The starting design was a 65-residue minibinder set against a bacterial muconolactone isomerase domain-containing protein, whose sequence here may cover only one domain. All structures and binding effects described were inferred by computation, not observed in experiments.

Target sequence: MRMMVRFSFAGEEANDLIRSGEIAKVLQMIMEDLKPEAAYFYPEGGDRAGMMVVDMKESSQLAEIAEPFFMGLNATVEMTPVMTAEDLQKGMANMQRIVDKYG

Starting binder sequence: NPDISKKDENLFALRFARRRYNKLLKMAEEADPDLYELELSVRVEKGSDGLLTIPVIFKIRRRKS

Predicted complex (target, then binder):
Amino acid sequence: MRMMVRFSFAGEEANDLIRSGEIAKVLQMIMEDLKPEAAYFYPEGGDRAGMMVVDMKESSQLAEIAEPFFMGLNATVEMTPVMTAEDLQKGMANMQRIVDKYG
Amino acid sequence: NPDISKKDENLFALRFARRRYNKLLKMAEEADPDLYELELSVRVEKGSDGLLTIPVIFKIRRRKS
């Protein structure tokens, strides 16, 4: 299941956790471990925020995905299922075929 | 025919949200309740164009020891 993982952590807490470059190091470690399809970083309401797109196939991955953000960044984590534009078009075409056949 | 396409879009949105919600609910049920606080939510929203938007949000927080 393709998941958009949104995380955020307070800029002040990031300063306390970090002597120059440690946030970047932790984010690099997360990128290497999770191998996200995409990742973006941005400010959000005084927090440092970002998003990563990962494949979550099984329950054991819930901790594997979330704990690096908890332990490494003291971040909050929010996930939502997403589709690519191609996945959306394929899903719509398949639904139309089912509706035409059985509807 | 545009009217048929809108109906199909709404059916797809409903099925996508249901399938994803059920998978996330199973994952939440298997998660350790002593370690994690989980919130799984879904809302059915209808735009002025009659198309449905069905956000599915899965929040996870580590319980404080």
């Amino acid at each position: 299941m393709r998941m958009m993982v949104r995380f955020s952590f307070a800029g002040e807490e990031a300063n306390d956790l970090i002597r120059s470059g440690e946030i970047a190091k932790v984010l690099q470690m997360i990128m290497e471990d999770l191998k996200p399809e995409a990742a973006y970083f941005y400010p959000e309401g005084g927090d440092r925020a970002g998003m990563m797109v990962v494949d979550m196939k099984e329950s054991s991955q819930l901790a594997e995905i979330a704990e690096p953000f908890f332990m490494g960044l003291n971040a909050t984590v929010e996930m939502t299922p997403v589709m690519t534009a191609e996945d959306l078009q394929k899903g719509m075409a398949n639904m139309q075929r089912i509706v035409d056949k059985y509807g | 025919n545009p009217d048929i396409s809108k109906k199909d879009e709404n059916l797809f949105a409903l099925r996508f949200a249901r399938r994803r919600y059920n998978k996330l609910l199973k994952m939440a049920e298997e998660a350790d309740p002593d370690l994690y606080e989980l919130e799984l939510s879904v809302r059915v929203e209808k735009g002025s164009d009659g198309l449905l938007t069905i956000p599915v949000i899965f929040k996870i927080r580590r319980r404080k020891s």

The binder's first helix lay across the target, with Leu11, Phe12 and Phe16 on a methionine-rich surface running from target Pro81 to Met95. Farther along that helix, Arg20, Lys23, Leu24 and Met27 gathered around target Met1, and Glu30 hydrogen-bonded to target Ser59. The binder's third strand paired with a target strand through backbone hydrogen bonds, Phe58 to target Met79 and Ile60 to target Val77. Binder Tyr36 and Arg62 both met target Glu67 and Phe70.

Each round applied edits to the best binder so far, called the baseline, and was judged against it.

Round 1 made the edits Asp8Met and Arg15Met, and the variant ranked lower. In the first helix, Asp8 had only grazed target Met92, Met95, Gln96 and Val99, while Arg15 had rested on target Met95. The variant could not be placed reliably, so its contacts offered no explanation, and the starting design remained the baseline.

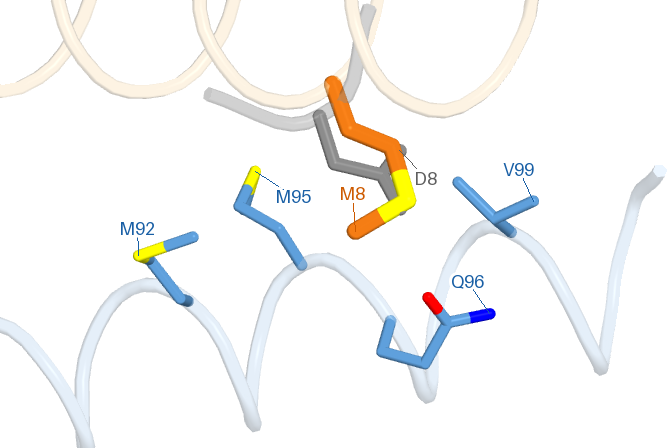
Asp8Met is shown near target Met92, Met95, Gln96 and Val99, with the old side chain gray, the new one orange and target residues blue. Throughout, dashed lines are the polar contacts of just the one model drawn; the text goes by what most predictions agree on, which may be fewer bonds.

In round 2, Asp8Ala and Glu9Ala made the modelled interaction much stronger. Ala8 settled against target Met95 and Gln96, whereas Ala9 largely gave up Glu9's contact with target Met92. In the adjoining loop, binder Ile4 reached target Met92 and Ser5 formed hydrogen bonds with target Gln96, although binder Arg15 and Ile60 lost some packing. Trading two carboxylates for small, helix-favoring side chains plausibly suited this mostly nonpolar surface. Both edits were carried forward.

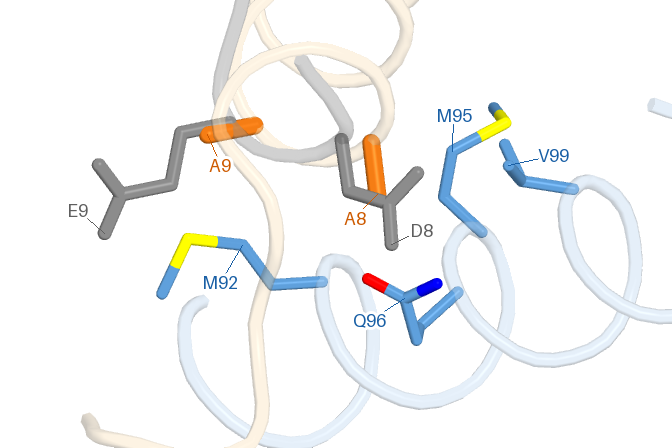
Asp8Ala and Glu9Ala are shown with target Met92, Met95, Gln96 and Val99.

Round 3 combined Lys59Tyr with Arg62Met and gave a far poorer predicted binder. On the third strand, Lys59 had lain against target Glu78, and Arg62 had formed a salt bridge with target Glu67. No dependable pose emerged, but removing positive charge beside these glutamates was a likely cost.

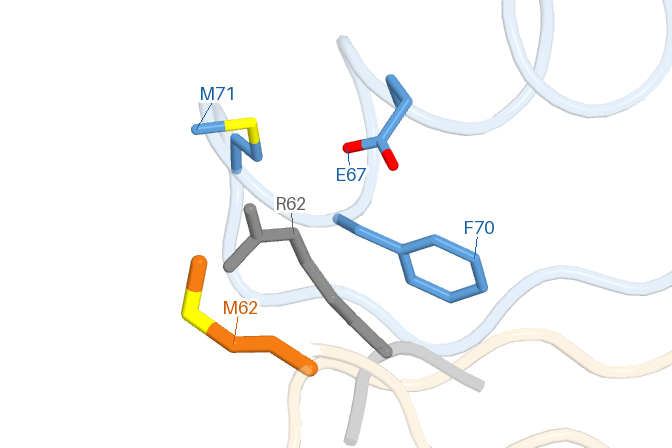
Arg62Met is shown with target Glu67, Phe70 and Met71.

The calculation strongly disfavored round 4, Ala8Tyr with Tyr36Trp. Ala8 had fitted against target Met95 and Gln96, and Tyr36, on the first strand, had hydrogen-bonded to target Glu67. Either larger side chain might have crowded its site, though the variant's placement was too uncertain to tell.

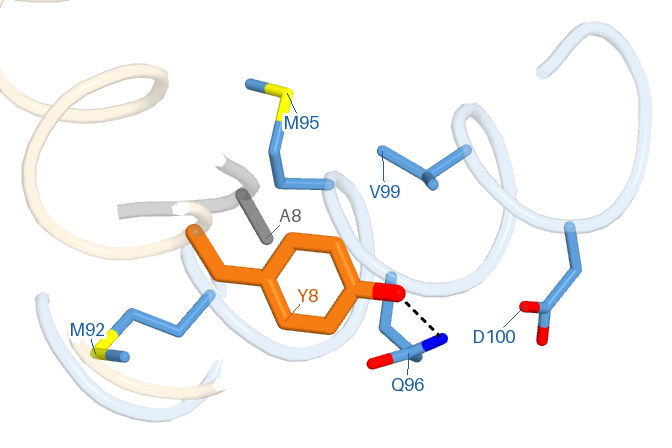
Ala8Tyr appears beside target Met92, Met95, Gln96 and Val99.

With Tyr36Ala and Arg62Val, round 5 ranked far lower. Both original residues had covered target Phe70 while making polar contacts with target Glu67. Alanine and valine side chains are short and can supply neither a hydrogen bond nor a salt bridge, which may be why no convincing pose was found.

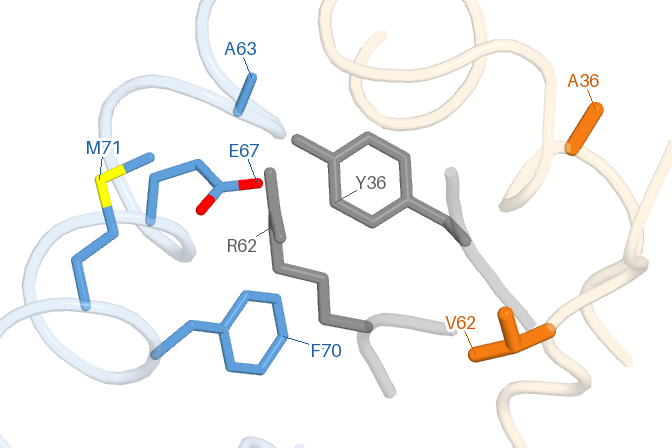
Tyr36Ala and Arg62Val are laid onto the earlier design's pose, beside target Ala63, Glu67, Phe70 and Met71.

Round 6 introduced Arg20Ser and Phe58Leu, and predicted binding improved. In the helix, Ser20 kept the contact with target Pro81 but left target Met1. On the strand, Leu58 retained the backbone hydrogen bond to target Met79 without the ring's packing on target Leu62 and Met79. Binder Lys23 gained contacts with target Met56 and Ser59, and Lys26 with that serine, while binder Leu24 and Met27 left target Met1. The smaller side chains may have let the helix reseat. Both edits entered the baseline, with their separate contributions unknown.

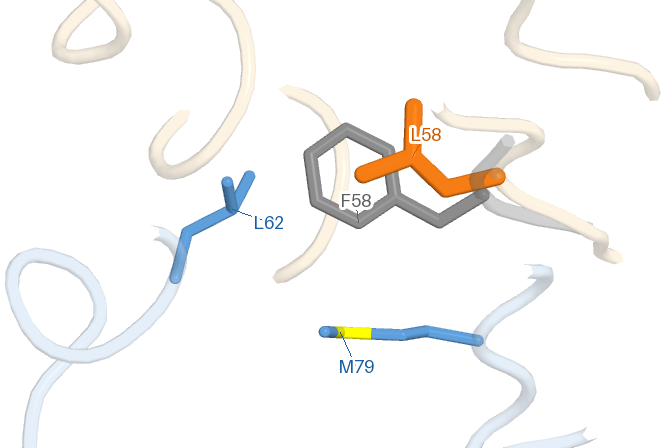
Phe58Leu is shown with target Leu62 and Met79.

Asn1Thr and Ala31Phe, in round 7, greatly reduced predicted binding. The terminal Asn1 had brushed target Gln89, and Thr1 held no lasting contact. In a loop, Phe31 packed against target Leu62 and Phe70, where alanine had scarcely reached the leucine. However, binder Glu30 lost its hydrogen bond to target Ser59, and Lys23 left target Met56 and Ser59. The added bulk may have displaced the neighboring helix.

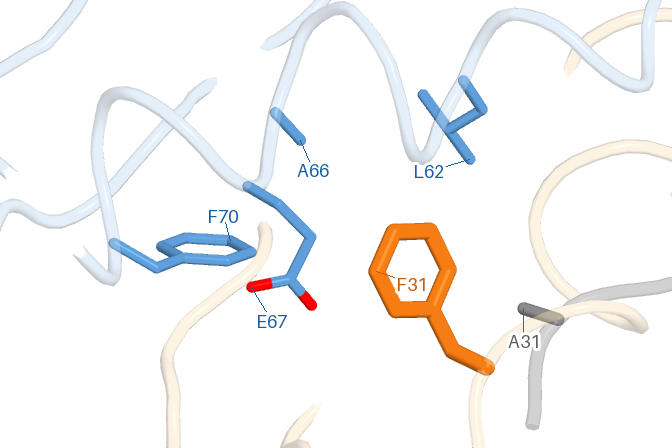
Ala31Phe appears with target Leu62, Ala66, Glu67 and Phe70.

Round 8 paired Ile4His with Ala8Trp, and the modelled interaction weakened. His4 did not maintain isoleucine's packing on target Met92 and Ala93, and Trp8 lay on target Val99 instead of Met95 and Gln96. Binder Ser5 also lost its hydrogen bonds to target Gln96. Together with the methionine and tyrosine variants, this suggested limited room at position 8, although each had a companion edit.

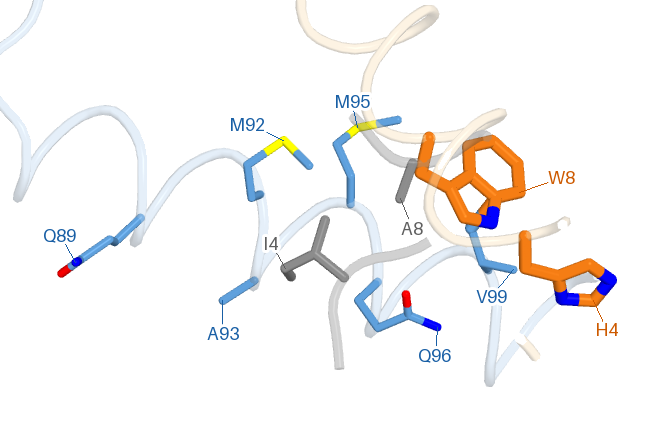
Ile4His and Ala8Trp are shown with target Met92, Ala93, Met95, Gln96 and Val99.

In round 9, Lys23Val and Ile57Asn left predicted binding essentially unchanged. Val23 still touched target Met1 but no longer reached Met56 or Ser59. Asn57 replaced packing against target Glu78 with hydrogen bonds to Glu78 and Thr80. A loss and a gain may have cancelled, or neither mattered much. The edits were not kept.

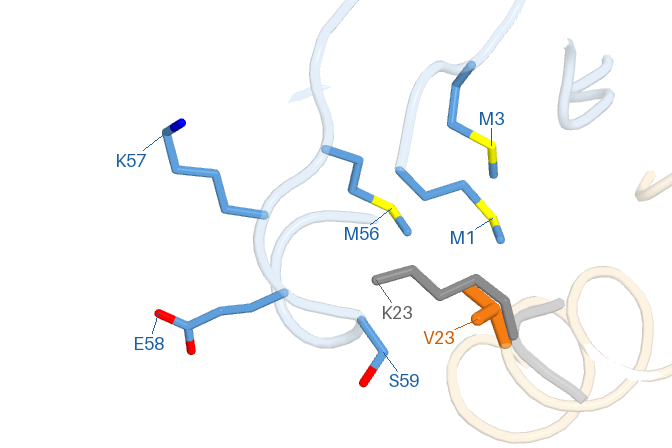
Lys23Val is shown among target Met1, Met3, Met56 and Ser59.

Round 10, Phe12Arg with Glu30Leu, produced a much poorer predicted binder. Arg12 stayed on target Leu88, Gly91 and Met92 but lacked the ring's contacts with Met83 and Met95. Leu30 touched target Ser59 and Ser60 without the hydrogen bonds glutamate had made there. Binder Ile4 and Ser5 also let go of target Met92 and Gln96. A positive charge on a nonpolar patch, the missing hydrogen bonds, or both could have been responsible.

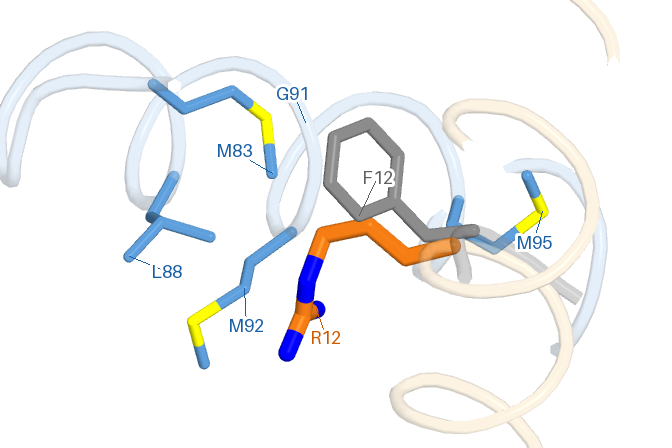
Phe12Arg appears with target Met83, Leu88, Gly91, Met92 and Met95.

Arg19Tyr and Lys23Tyr ranked about level with the baseline in round 11. Tyr19 packed on target Met1, which arginine had only skimmed. Tyr23 added packing on target Met3 and hydrogen bonds to the backbone of target Met56 and Ser59. The extra contacts brought no clear computed benefit, and the baseline stood.

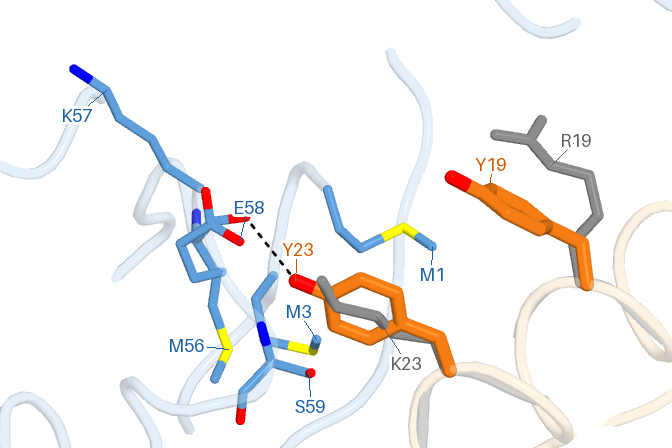
Arg19Tyr and Lys23Tyr are shown with target Met1, Met3, Met56 and Ser59.

Round 12 tried Arg19Lys and Arg61Lys, with no appreciable change in the modelled interaction. Like the arginines before them, Lys19 hardly met target Met1 and Lys61 rested on target Thr76. Charge and contacts were both conserved, consistent with the outcome, and neither edit was adopted.

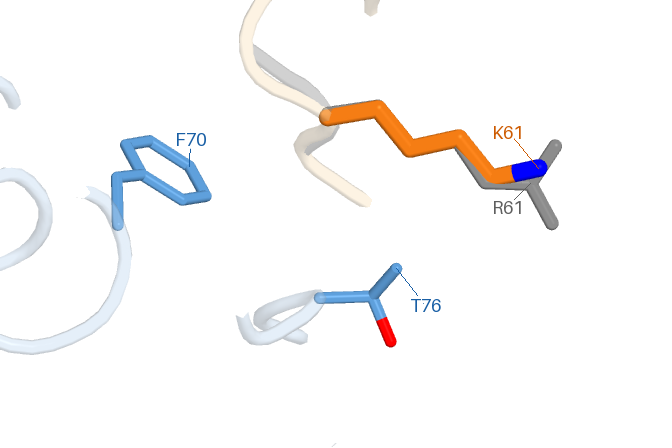
Arg61Lys is shown beside target Phe70 and Thr76.

The calculation was roughly indifferent to Phe12Glu and Ile60Leu in round 13. Of phenylalanine's broad footprint, Glu12 retained only target Gly91 and Met92. Leu60 lost target Phe70 but preserved the backbone pairing and the packing on target Leu62, Val77 and Met79. The contacts did not explain why losing the ring was tolerated, and the result cautioned against blaming round 10 on that loss alone. The baseline was retained.

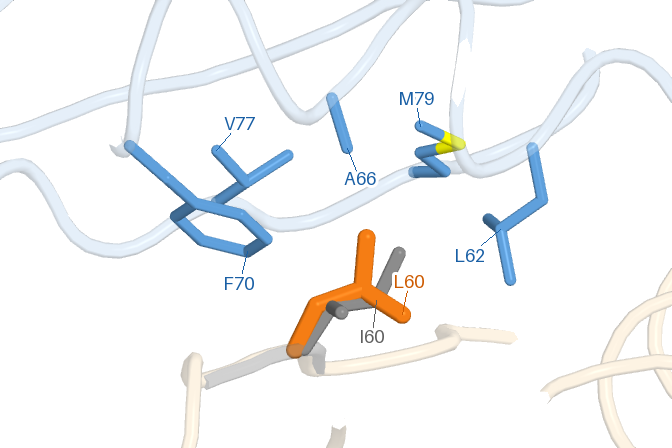
Ile60Leu appears with target Leu62, Phe70, Val77 and Met79.

In round 14, Ile4Asn and Met27Leu reduced predicted binding. Asn4 moved from target Met92 and Ala93 to Val99 and a hydrogen bond with target Asp100. Leu27 touched target Met56, Ser59 and Leu62, as methionine had. Elsewhere, the backbone hydrogen bond between binder Ser5 and target Gln96 disappeared, as did the bond from binder Glu30 to target Ser59. These indirect losses may have outweighed the new contacts.

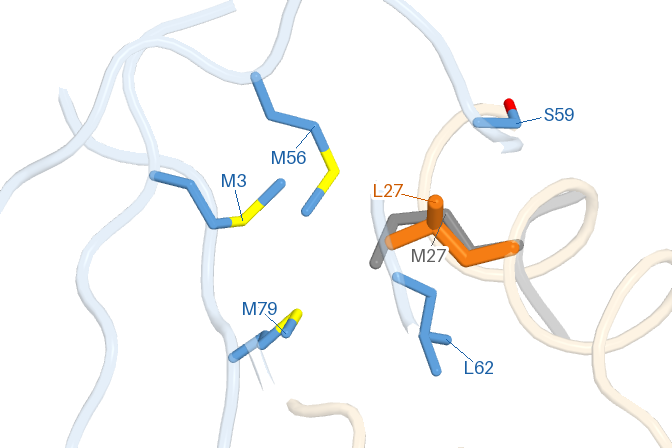
Met27Leu is shown with target Met3, Met56, Ser59, Leu62 and Met79.

Round 15 combined the reversion Leu58Phe with Arg62Asn, and the modelled interaction became far weaker. Phe58 regained its packing on target Leu62 and Met79, while binder Lys23 surrendered the contacts acquired in round 6. Asn62 still touched target Phe70 but could not form the salt bridge to target Glu67. That loss probably contributed, in keeping with rounds 3 and 5.

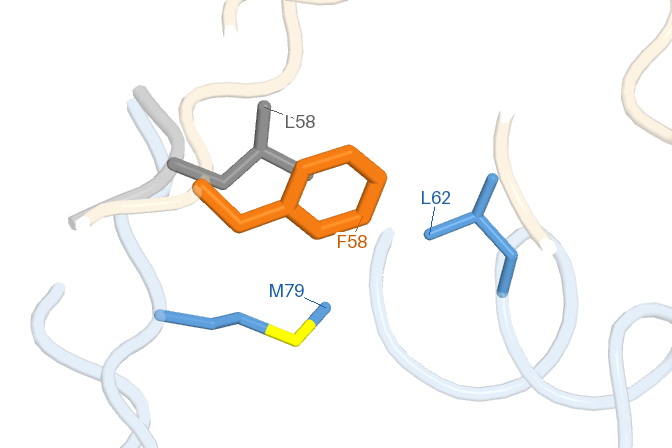
Leu58Phe appears beside target Leu62 and Met79.

Phe16Leu and Lys23Glu were disfavored by the calculation in round 16. Phe16 had spanned target Pro81, Val82 and Met83, whereas leucine reached only the methionine. Glu23 kept target Met1 but lost Met56 and Ser59. Thinner packing at either point on the helix could have accounted for the decline.

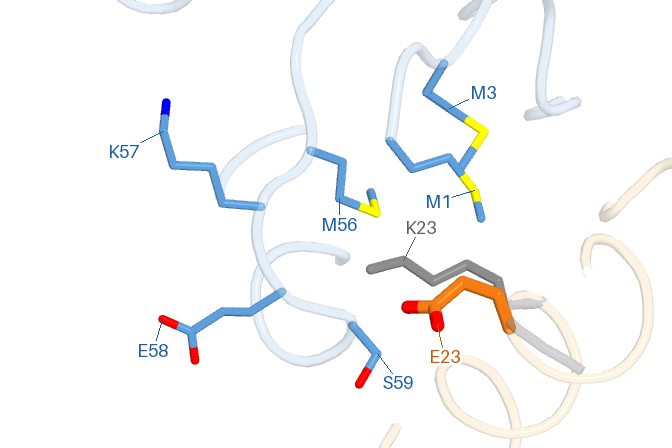
Lys23Glu is shown with target Met1, Met56, Glu58 and Ser59.

Round 17, Ser5His with Arg19Phe, yielded a poorer predicted binder. His5 still hydrogen-bonded to target Gln96, but the backbone bond was gone, and binder Ile4 slipped off target Met92. Phe19 packed on target Met1 more fully than arginine had, as tyrosine did in round 11 without apparent harm, so the disturbed loop seemed the likelier cause.

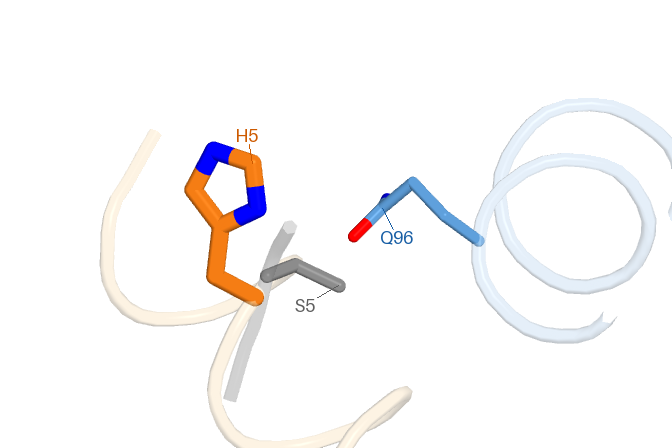
Ser5His is shown beside target Gln96.

In round 18, the variant carrying Asn1Met and Phe16Leu ranked lower. Binder position 1 went from a faint touch on target Gln89 to no stable contact, and Leu16 again missed target Pro81 and Val82. Two declines with different companion edits suggested that the ring at position 16 mattered, though it was never tested alone.

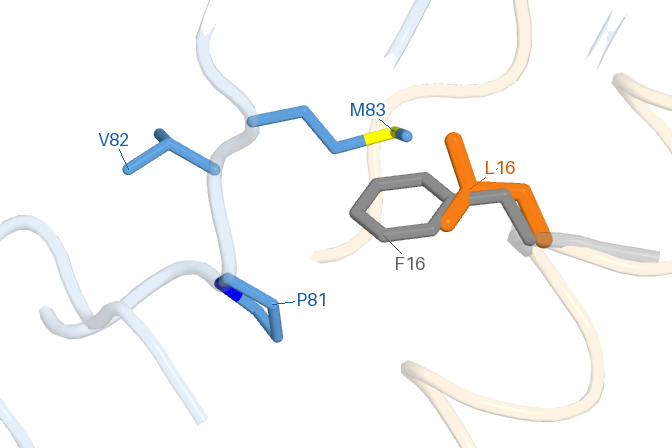
Phe16Leu appears with target Pro81, Val82 and Met83.

The best design overall was the baseline from round 6, carrying Asp8Ala, Glu9Ala, Arg20Ser and Phe58Leu. It ranked far higher than the start, and its interface was predicted with confidence.

Final binder sequence: NPDISKKAANLFALRFARRSYNKLLKMAEEADPDLYELELSVRVEKGSDGLLTIPVILKIRRRKS

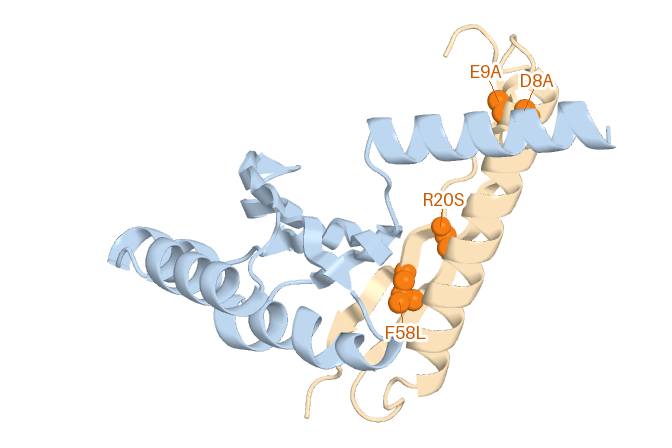
The final complex is shown with the target pale blue, the binder pale orange and side chains that differ from the start as orange spheres.

Because edits came in pairs, the preferences of single positions remained inferences. Against the target helix bearing Met92 and Met95, the predictions favored small, uncharged residues at binder positions 8 and 9, a nonpolar Ile4, and Ser5 hydrogen-bonded to target Gln96. Along the binder helix they favored an aromatic Phe16 over target Pro81 to Met83 and a hydrogen-bonding Glu30 at target Ser59. Ser20 and Leu58 were preferred, as a pair, to their larger predecessors. Beside the backbone pairing with target Val77 and Met79, the favored design held Tyr36 and a positively charged Arg62 against target Glu67 and Phe70.

Binder positions 19, 23, 57, 60 and 61 accepted some substitutions, as did position 12 despite its broad contact. The calculations argued against bulk at binder positions 8 and 31, replacing Arg62 or Tyr36, shrinking Phe16, and any added packing that came at the expense of the hydrogen bonds to target Gln96 and Ser59.